Refining a nanobody against a Prochlorococcus YlxR domain-containing protein

A phenylalanine on a strand of the target, a YlxR domain-containing protein from Prochlorococcus, offered the starting nanobody both an aromatic ring to lean on and a backbone to hydrogen-bond with. The binder's CDR1 and CDR3 loops met this strand, while CDR2 lay along a helix of mixed hydrophobic and charged residues.

Target sequence: MIQQRPVLRICISCRKTYDRKNLLKITKDHKQGIMFHKGMGRSAYICKSNKCYSDSKIKKKLQKALKTFLEPQFIEIFEKEITSYNDYPIEGI

Starting nanobody: DVQLVESGGGLVQPGGSLRLSCAASESISPGQLLAWYRQGPGEQRELVAVIAQGGITAYADSVKGRFTISRDNAKNMVYLLMSNLRPEDTAVYYCNRVGSSPWGQGTQVTVSS

Here is the predicted structure of the unmutated complex.
Amino acid sequence: MIQQRPVLRICISCRKTYDRKNLLKITKDHKQGIMFHKGMGRSAYICKSNKCYSDSKIKKKLQKALKTFLEPQFIEIFEKEITSYNDYPIEGI
Amino acid sequence: DVQLVESGGGLVQPGGSLRLSCAASESISPGQLLAWYRQGPGEQRELVAVIAQGGITAYADSVKGRFTISRDNAKNMVYLLMSNLRPEDTAVYYCNRVGSSPWGQGTQVTVSS
Repeated sequence: MIQQRPVLRICISCRKTYDRKNLLKITKDHKQGIMFHKGMGRSAYICKSNKCYSDSKIKKKLQKALKTFLEPQFIEIFEKEITSYNDYPIEGI
Repeated sequence: DVQLVESGGGLVQPGGSLRLSCAASESISPGQLLAWYRQGPGEQRELVAVIAQGGITAYADSVKGRFTISRDNAKNMVYLLMSNLRPEDTAVYYCNRVGSSPWGQGTQVTVSS
């Protein structure tokens, strides 16, 4: 059967609900470590939107959602990753 | 079960260079973040360099401009090129996936005249 229903998730920054395919997924996989896009385990989802990317509390929110410490270098990678993939429309498009 | 094995450490004079290697036993997933850490005598282990897919990197302030992390996905290798080494860089260096628990034995780097 073709899956027709969207899988909905809440953005950790703006707290609004979106189709998961429109969100950046970050996972702490117990075997593979922290992964973008894939992985099994505790996950956090973030809108692909400048407002949500630039949330001043994003480090704290990510650490809480993943229940792990995140080094400053991870946050730097996260910011650079998001900047390179900022083609998604801001809210409503 | 991916194993990461560090090598290439040694004794070097201040100002010298070394290249550390990290061999993975299996293919590394594209979404994984790979990093070099170090632990000096009596210190906590610290992240010194991290590399994501697409070559996006980040470094500890203490090593910026001197260290370069790279990866060769075809060979399942991660490297750390260390230049202009200082005595403060003396440590056991570990390679790992960010957020992963199992640590290898590491490779000792000693910077001394």

All structures and binding effects described here were computed, and none was measured. Numbering runs sequentially along each chain and follows no antibody scheme. Each candidate was built on the incumbent, the best design up to that point.

Candidate 1. Gly31Tyr/Ile56Leu changed a CDR1 glycine whose backbone bonded to that of target Phe36, and a CDR2 isoleucine resting on target Ile77, Lys80 and Glu81. Predicted binding was about the same, and the starting design stayed. Tyr31 met target Gln32 but lost the backbone bond, while Leu56 kept Lys80 and Glu81 without Ile77. Gains and losses may have balanced.

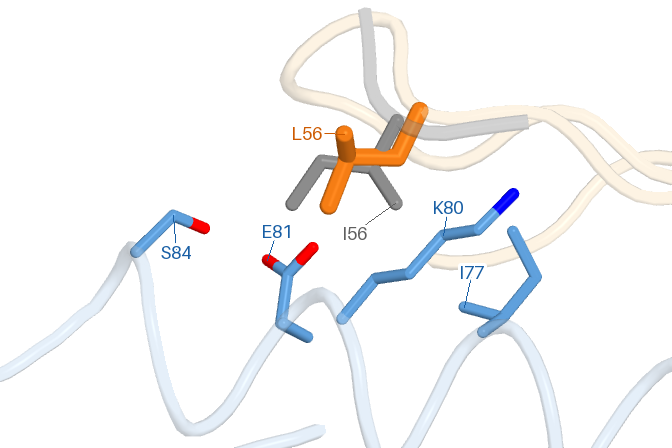
Ile56Leu is shown with the old side chain gray, the new one orange, and target Ile77, Lys80, Glu81 and Ser84 blue. Throughout, dashed lines are the polar contacts of just the one model drawn; the text counts only contacts that most of the models share.

Candidate 2. Gln32Val/Ile56Phe replaced the same isoleucine and a glutamine that touched target Gln32 and Met35, bonding to the former's backbone. The pair was computed to be favorable and became the incumbent. Val32 kept both neighbors without the bond, and Phe56 covered target Lys80, Glu81 and Ser84. The ring's longer reach along the helix may have helped, although neither change was tested alone.

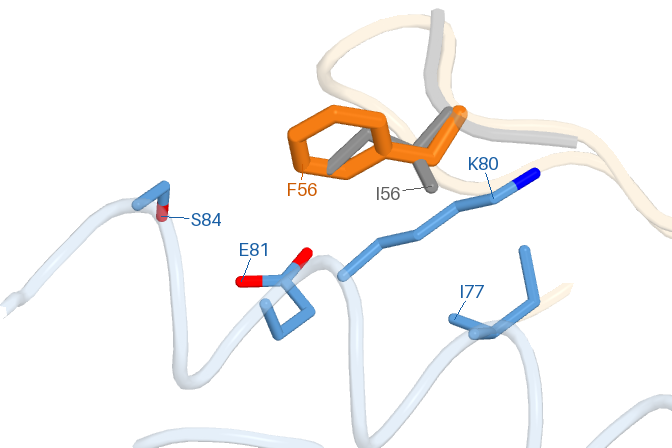
Ile56Phe is shown beside target Ile77, Lys80, Glu81 and Ser84.

Candidate 3. Ala58Pro/Gly99Pro altered an alanine lying against target Gln73, Glu76 and Ile77, and a CDR3 glycine that grazed target Lys28, Gly33 and Ile34. It came out far behind in the prediction. The complex could not be modelled reliably, so contacts offer no explanation; proline may have constrained either backbone unfavorably.

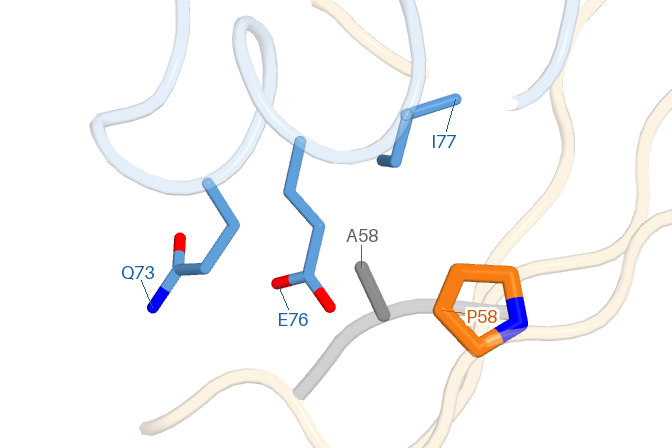
Ala58Pro appears with target Gln73, Glu76 and Ile77.

Candidate 4. Arg97Thr/Ser100Tyr exchanged an arginine bonded to the backbone of target Lys31 and a serine that brushed target Lys31 and Gly33. The result was predicted to bind worse. Thr97 bonded to the backbone of target Gln32 instead, and Tyr100 leaned on Lys31. These contacts perhaps could not make up for arginine's reach.

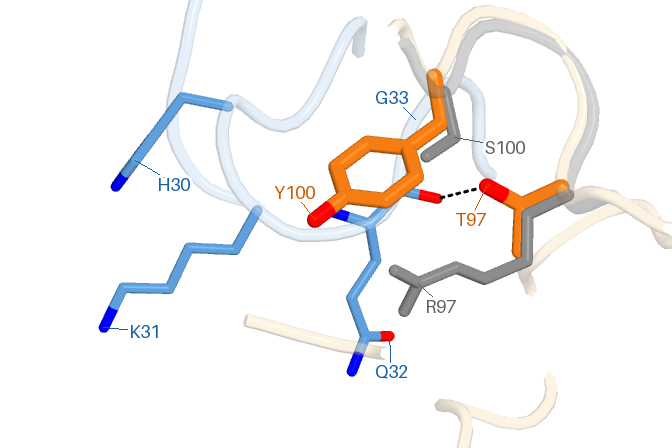
Arg97Thr/Ser100Tyr is drawn with target His30, Lys31, Gln32 and Gly33.

Candidate 5. Leu33Phe/Gly99Met enlarged a leucine nestled among target Phe36, Phe74 and Ile77, along with the loosely engaged Gly99. The prediction was essentially level, so neither change was kept. Phe33 added target Ile34 and Phe78, and Met99 reached target Ile34 and Thr68, but binder Thr57 lost its backbone bond to target Lys80. Extra hydrophobic contact may have been offset along the helix.

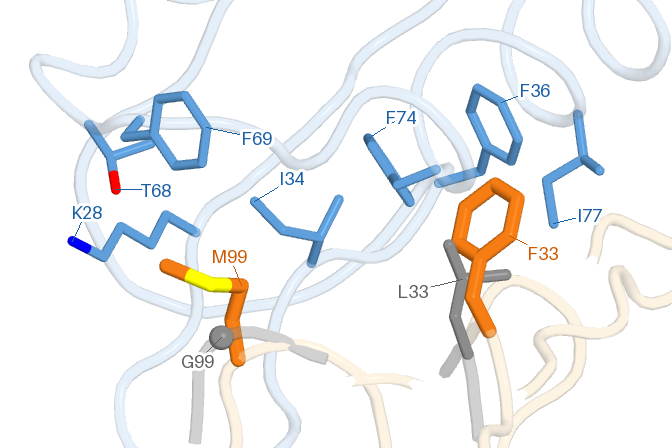
Leu33Phe/Gly99Met is shown among target Ile34, Phe36, Thr68, Phe74 and Ile77.

Candidate 6. Val50Phe/Tyr59Phe changed a CDR2 valine touching target Gln73 and Ile77, and a tyrosine that skimmed Gln73. This was predicted to boost binding, and both changes were carried forward. Phe50 spread over target Glu71, Gln73 and Phe74, Phe59 remained peripheral, and binder Lys64 gained a salt bridge to target Glu76. Aromatic contact at position 50 is a plausible, though unisolated, cause.

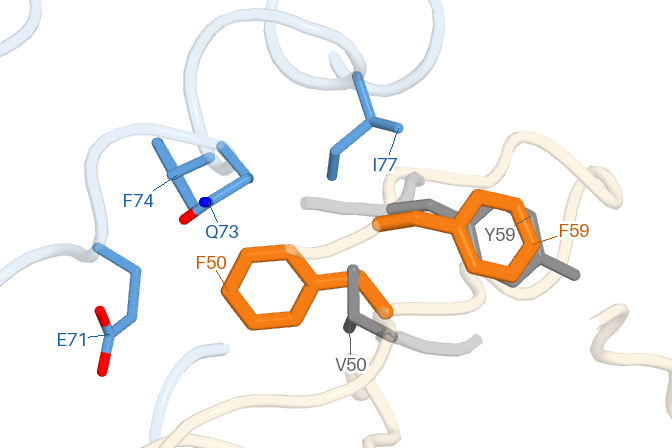
Val50Phe/Tyr59Phe appears beside target Glu71, Gln73, Phe74 and Ile77.

Candidate 7. Val32Arg/Gly99Asn put polar residues in place of the valine against target Gln32 and Met35 and the glycine near target Lys28 and Gly33. It was computed to be unfavorable. Arg32 bonded to target Gln32 but left Met35, Asn99 bonded to target Thr68 and the Phe69 backbone, and the binder shifted. The new bonds apparently did not repay the altered fit.

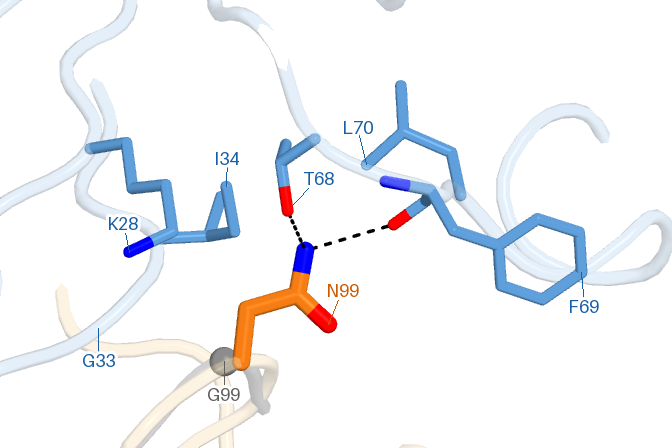
Gly99Asn is drawn with target Lys28, Gly33, Ile34, Thr68 and Phe69.

Candidate 8. Gly31His/Val32Gln replaced the glycine paired with target Phe36 and restored glutamine where valine met target Gln32 and Met35. This candidate came out behind in the prediction. His31 kept the pairing, bonded further to the Phe36 backbone and touched target Lys38. Binder Gln32 regained its original bond, while binder Ser29 lost its own to target Gln32. The contacts do not clearly explain the decline.

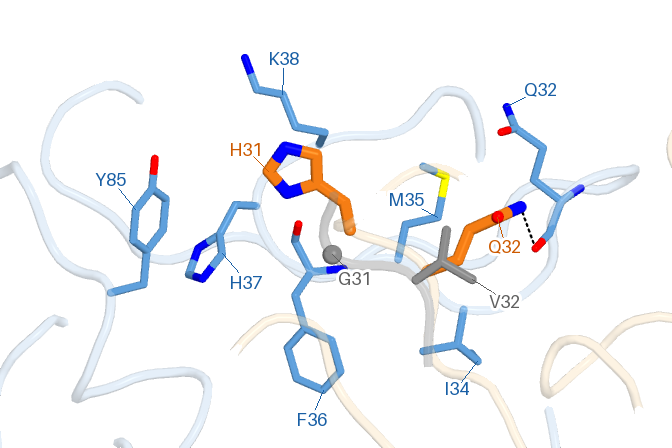
Gly31His/Val32Gln is shown with target Gln32, Met35, Phe36, His37 and Lys38.

Candidate 9. Leu33Pro/Gly54Glu substituted the leucine among target Phe36, Phe74 and Ile77 and a glycine whose backbone bonded to target Glu81. It was predicted to diminish binding sharply, and no dependable arrangement emerged. Proline could have distorted CDR1, and glutamate could have been repelled by Glu81.

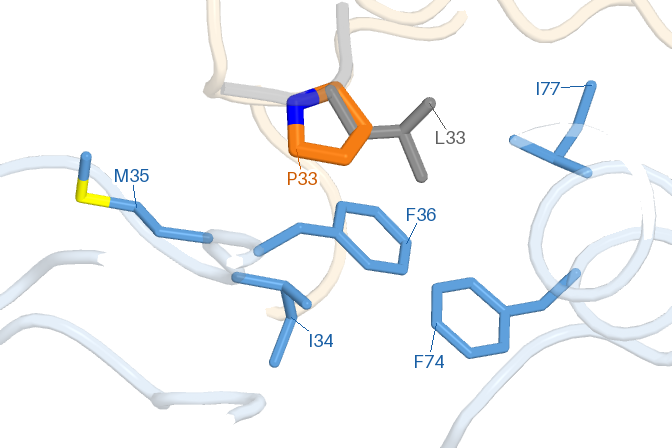
Leu33Pro appears among target Ile34, Met35, Phe36, Phe74 and Ile77.

Candidate 10. Gly31His/Gly54Asn gave side chains to the glycines whose backbones bonded to target Phe36 and Glu81. Predicted to bind better, it became the incumbent. His31 repeated its bonds to Phe36 and lay against target His37 and Lys38. Asn54 touched and hydrogen-bonded to target Tyr88, while binder Gln53 gained bonds to His37 and Glu81. Since candidate 8 also carried His31, the difference between them lay in adding Asn54, keeping Val32, or both.

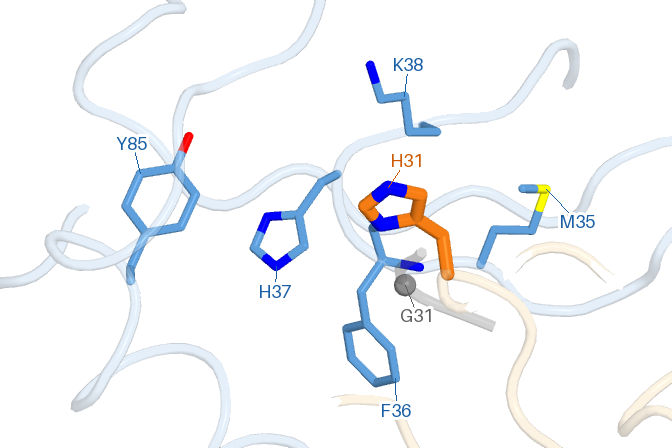
Gly31His is drawn beside target Met35, Phe36, His37, Lys38 and Tyr85.

Candidate 11. Leu33Gly/Phe56Ile changed the leucine, now backbone-paired with target Ile34 and touching Ile34, Phe36 and Phe74, and the ring over target Lys80, Glu81 and Ser84. The combination was computed to be strongly unfavorable. The binder could not be placed with confidence, possibly because hydrophobic bulk vanished from both loops at once.

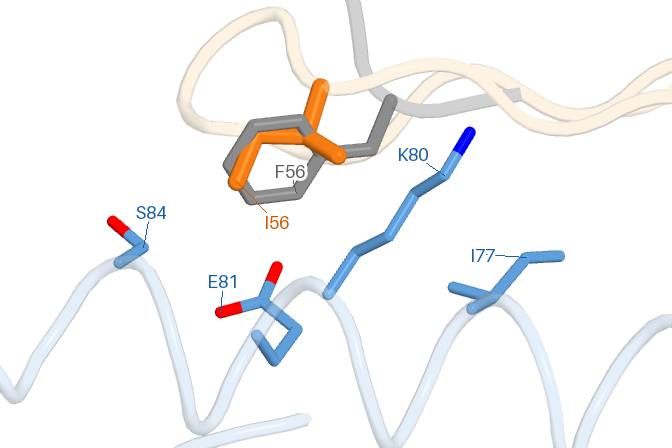
Phe56Ile is shown with target Ile77, Lys80, Glu81 and Ser84.

Candidate 12. Leu33Phe/Phe50Glu enlarged that same leucine and replaced the ring on target Glu71, Gln73, Phe74 and Ile77. It was predicted to bind much worse. Phe33 retained the hydrophobic neighbors and Glu50 bonded to the Phe74 backbone, but position 33's backbone pairing and binder Lys64's salt bridge disappeared. As Phe33 was tolerated in candidate 5, the likelier cause was a negative charge on a hydrophobic patch flanked by glutamates.

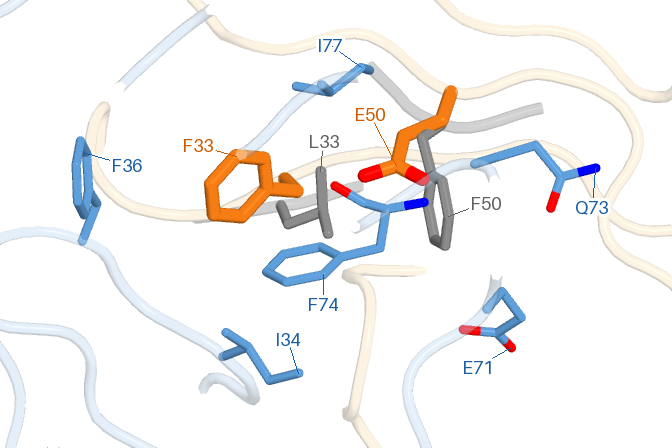
Leu33Phe/Phe50Glu appears with target Ile34, Phe36, Glu71, Gln73, Phe74 and Ile77.

Candidate 13. Phe50Thr/Asn54Val swapped the same helix-facing ring and the asparagine bonded to target Tyr88. In the prediction it fell far behind. Thr50 bonded to target Gln73 and touched Ile77 but gave up Glu71 and Phe74, while Val54 found no lasting partner. New polar bonds seemingly could not replace the aromatic contact and the link to Tyr88.

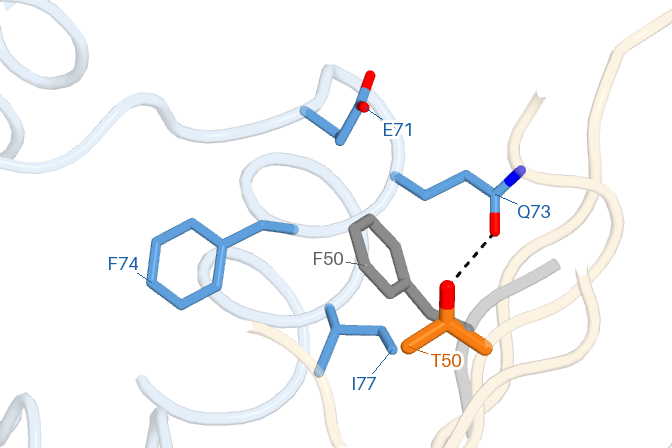
Phe50Thr is drawn with target Glu71, Gln73, Phe74 and Ile77.

Candidate 14. Val32Pro/Phe56Pro replaced the valine on target Gln32 and Met35 and the ring on target Lys80, Glu81 and Ser84. The changes were predicted to diminish binding greatly. Pro32 lost Met35, Pro56 traded Ser84 for target Ile77, and binder His31 lost its bonds to target Phe36. Proline probably disturbed the neighboring backbone pairing, compounding the ring's removal.

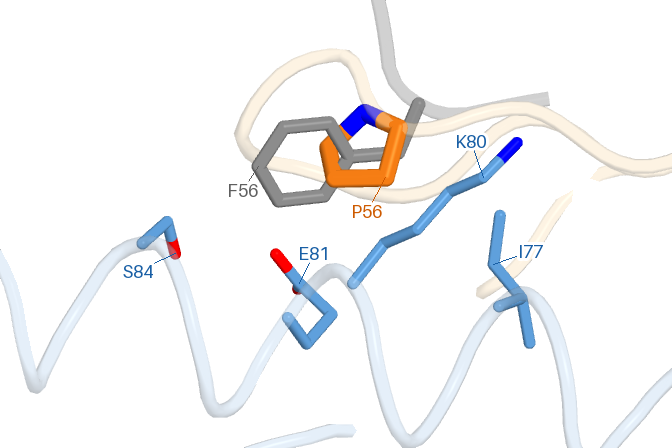
Phe56Pro is shown beside target Ile77, Lys80, Glu81 and Ser84.

Candidate 15. Gln53Ala/Asn54Arg changed the glutamine bonded to target His37 and Glu81 and the asparagine bonded to target Tyr88. The computed effect was unfavorable. Ala53 scarcely reached Glu81, and Arg54 bonded to target Glu81 and Ser84 in place of Tyr88. The earlier amides probably matched this polar edge better.

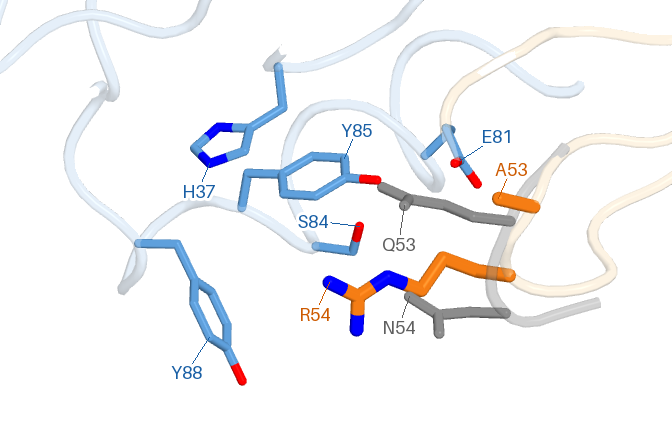
Gln53Ala/Asn54Arg appears with target His37, Glu81, Ser84 and Tyr88.

Candidate 16. Val32Ile/Arg97Tyr altered the valine against target Gln32 and Met35, and the arginine that touched that glutamine and bonded to the target's Lys31 backbone. This design was predicted to bind far worse. Without a trustworthy model of the complex, crowding around target Gln32 is only a guess at the cause.

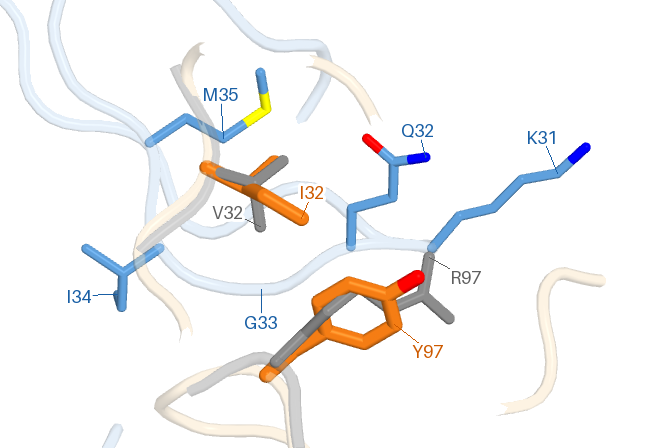
Val32Ile/Arg97Tyr is drawn with target Lys31, Gln32, Gly33, Ile34 and Met35.

Candidate 17. His31Tyr/Val98His changed residues whose backbones paired with target Phe36 and Ile34, respectively; the histidine also touched target His37 and Lys38, and the valine leaned on Ile34. It came out far behind in the prediction, and its placement was uncertain. Tyr31 had lacked the pairing in candidate 1, and a polar histidine may have suited Ile34 poorly.

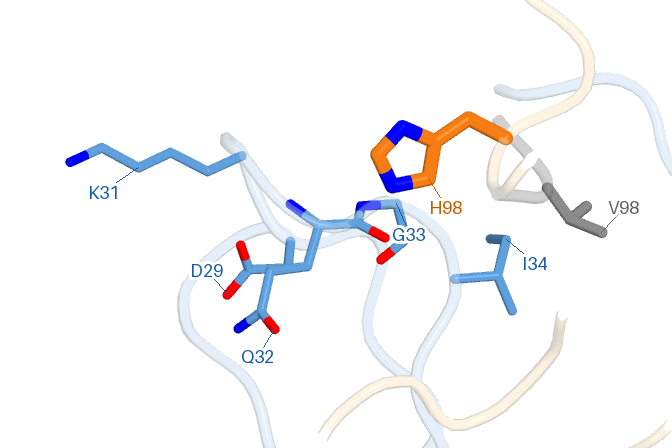
Val98His, laid onto the earlier design's pose, is shown with target Asp29, Lys31, Gln32, Gly33 and Ile34.

Candidate 18. Leu33Phe/Phe56Val exchanged the leucine on target Ile34, Phe36 and Phe74 and the ring on target Lys80, Glu81 and Ser84. The pair was computed to be highly unfavorable. Phe33 left Ile34 and reached target Ile77 and Glu81, Val56 touched only Ile77 and Lys80, and binder Gln53 lost its bonds. Reduced helix coverage and a looser hold on the strand may both have mattered.

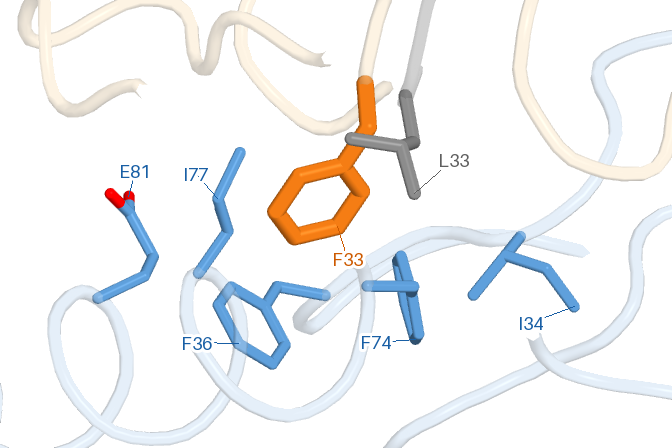
Leu33Phe appears among target Ile34, Phe36, Phe74, Ile77 and Glu81.

Candidate 19. Thr57Ile/Ala58Pro replaced a threonine whose backbone bonded to target Lys80 and an alanine against target Glu76 and Ile77. Much worse binding was predicted. Pro58 kept those neighbors, but Ile57 made no stable contact, binder Phe56 slid off target Glu81 and Ser84, and binder Lys64 lost its salt bridge. Proline, also present here in candidate 3, may have reshaped this stretch.

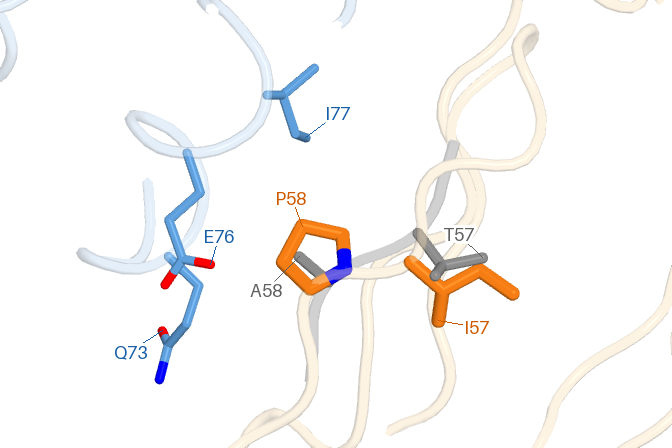
Thr57Ile/Ala58Pro is shown beside target Gln73, Glu76 and Ile77.

The best design overall was candidate 10, which carried Gly31His/Gln32Val/Val50Phe/Gly54Asn/Ile56Phe/Tyr59Phe. Its interface was modelled with confidence, and it was predicted to bind far better than the start.

Final nanobody: DVQLVESGGGLVQPGGSLRLSCAASESISPHVLLAWYRQGPGEQRELVAFIAQNGFTAFADSVKGRFTISRDNAKNMVYLLMSNLRPEDTAVYYCNRVGSSPWGQGTQVTVSS

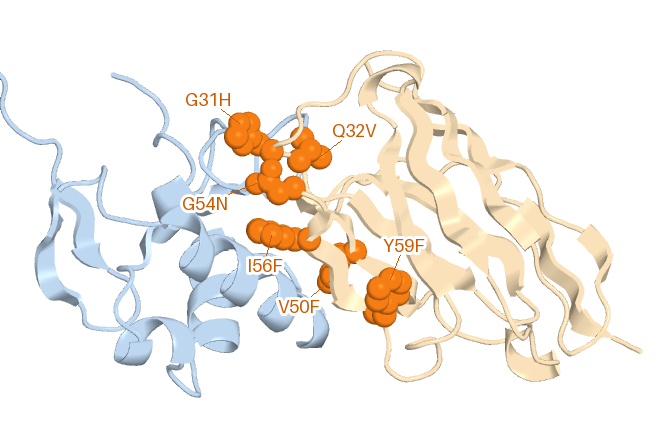
The final complex is shown with the target pale blue, the binder pale orange, and side chains that differ from the start as orange spheres.

Because changes came in pairs, preferences at single positions remain inferences. Along the target's strand, the predictions favor backbone pairing, from binder His31 to target Phe36 and from binder Leu33 and Val98 to target Ile34. They also favor a compact nonpolar Val32 beside target Met35, a hydrophobic Leu33 against target Phe36 and Phe74, and a long Arg97 reaching the target's Lys31 backbone.

Along the helix, the predictions favor aromatic rings at binder positions 50 and 56, over target Phe74 and over target Lys80, Glu81 and Ser84, supported by binder Thr57, Ala58 and Lys64. Amides at binder positions 53 and 54 suit target His37, Glu81 and Tyr88. The predictions disfavor prolines in the contacting segments, smaller residues at binder positions 33, 50 or 56, a negative charge at 50 or 54, and new contacts gained at the expense of established ones.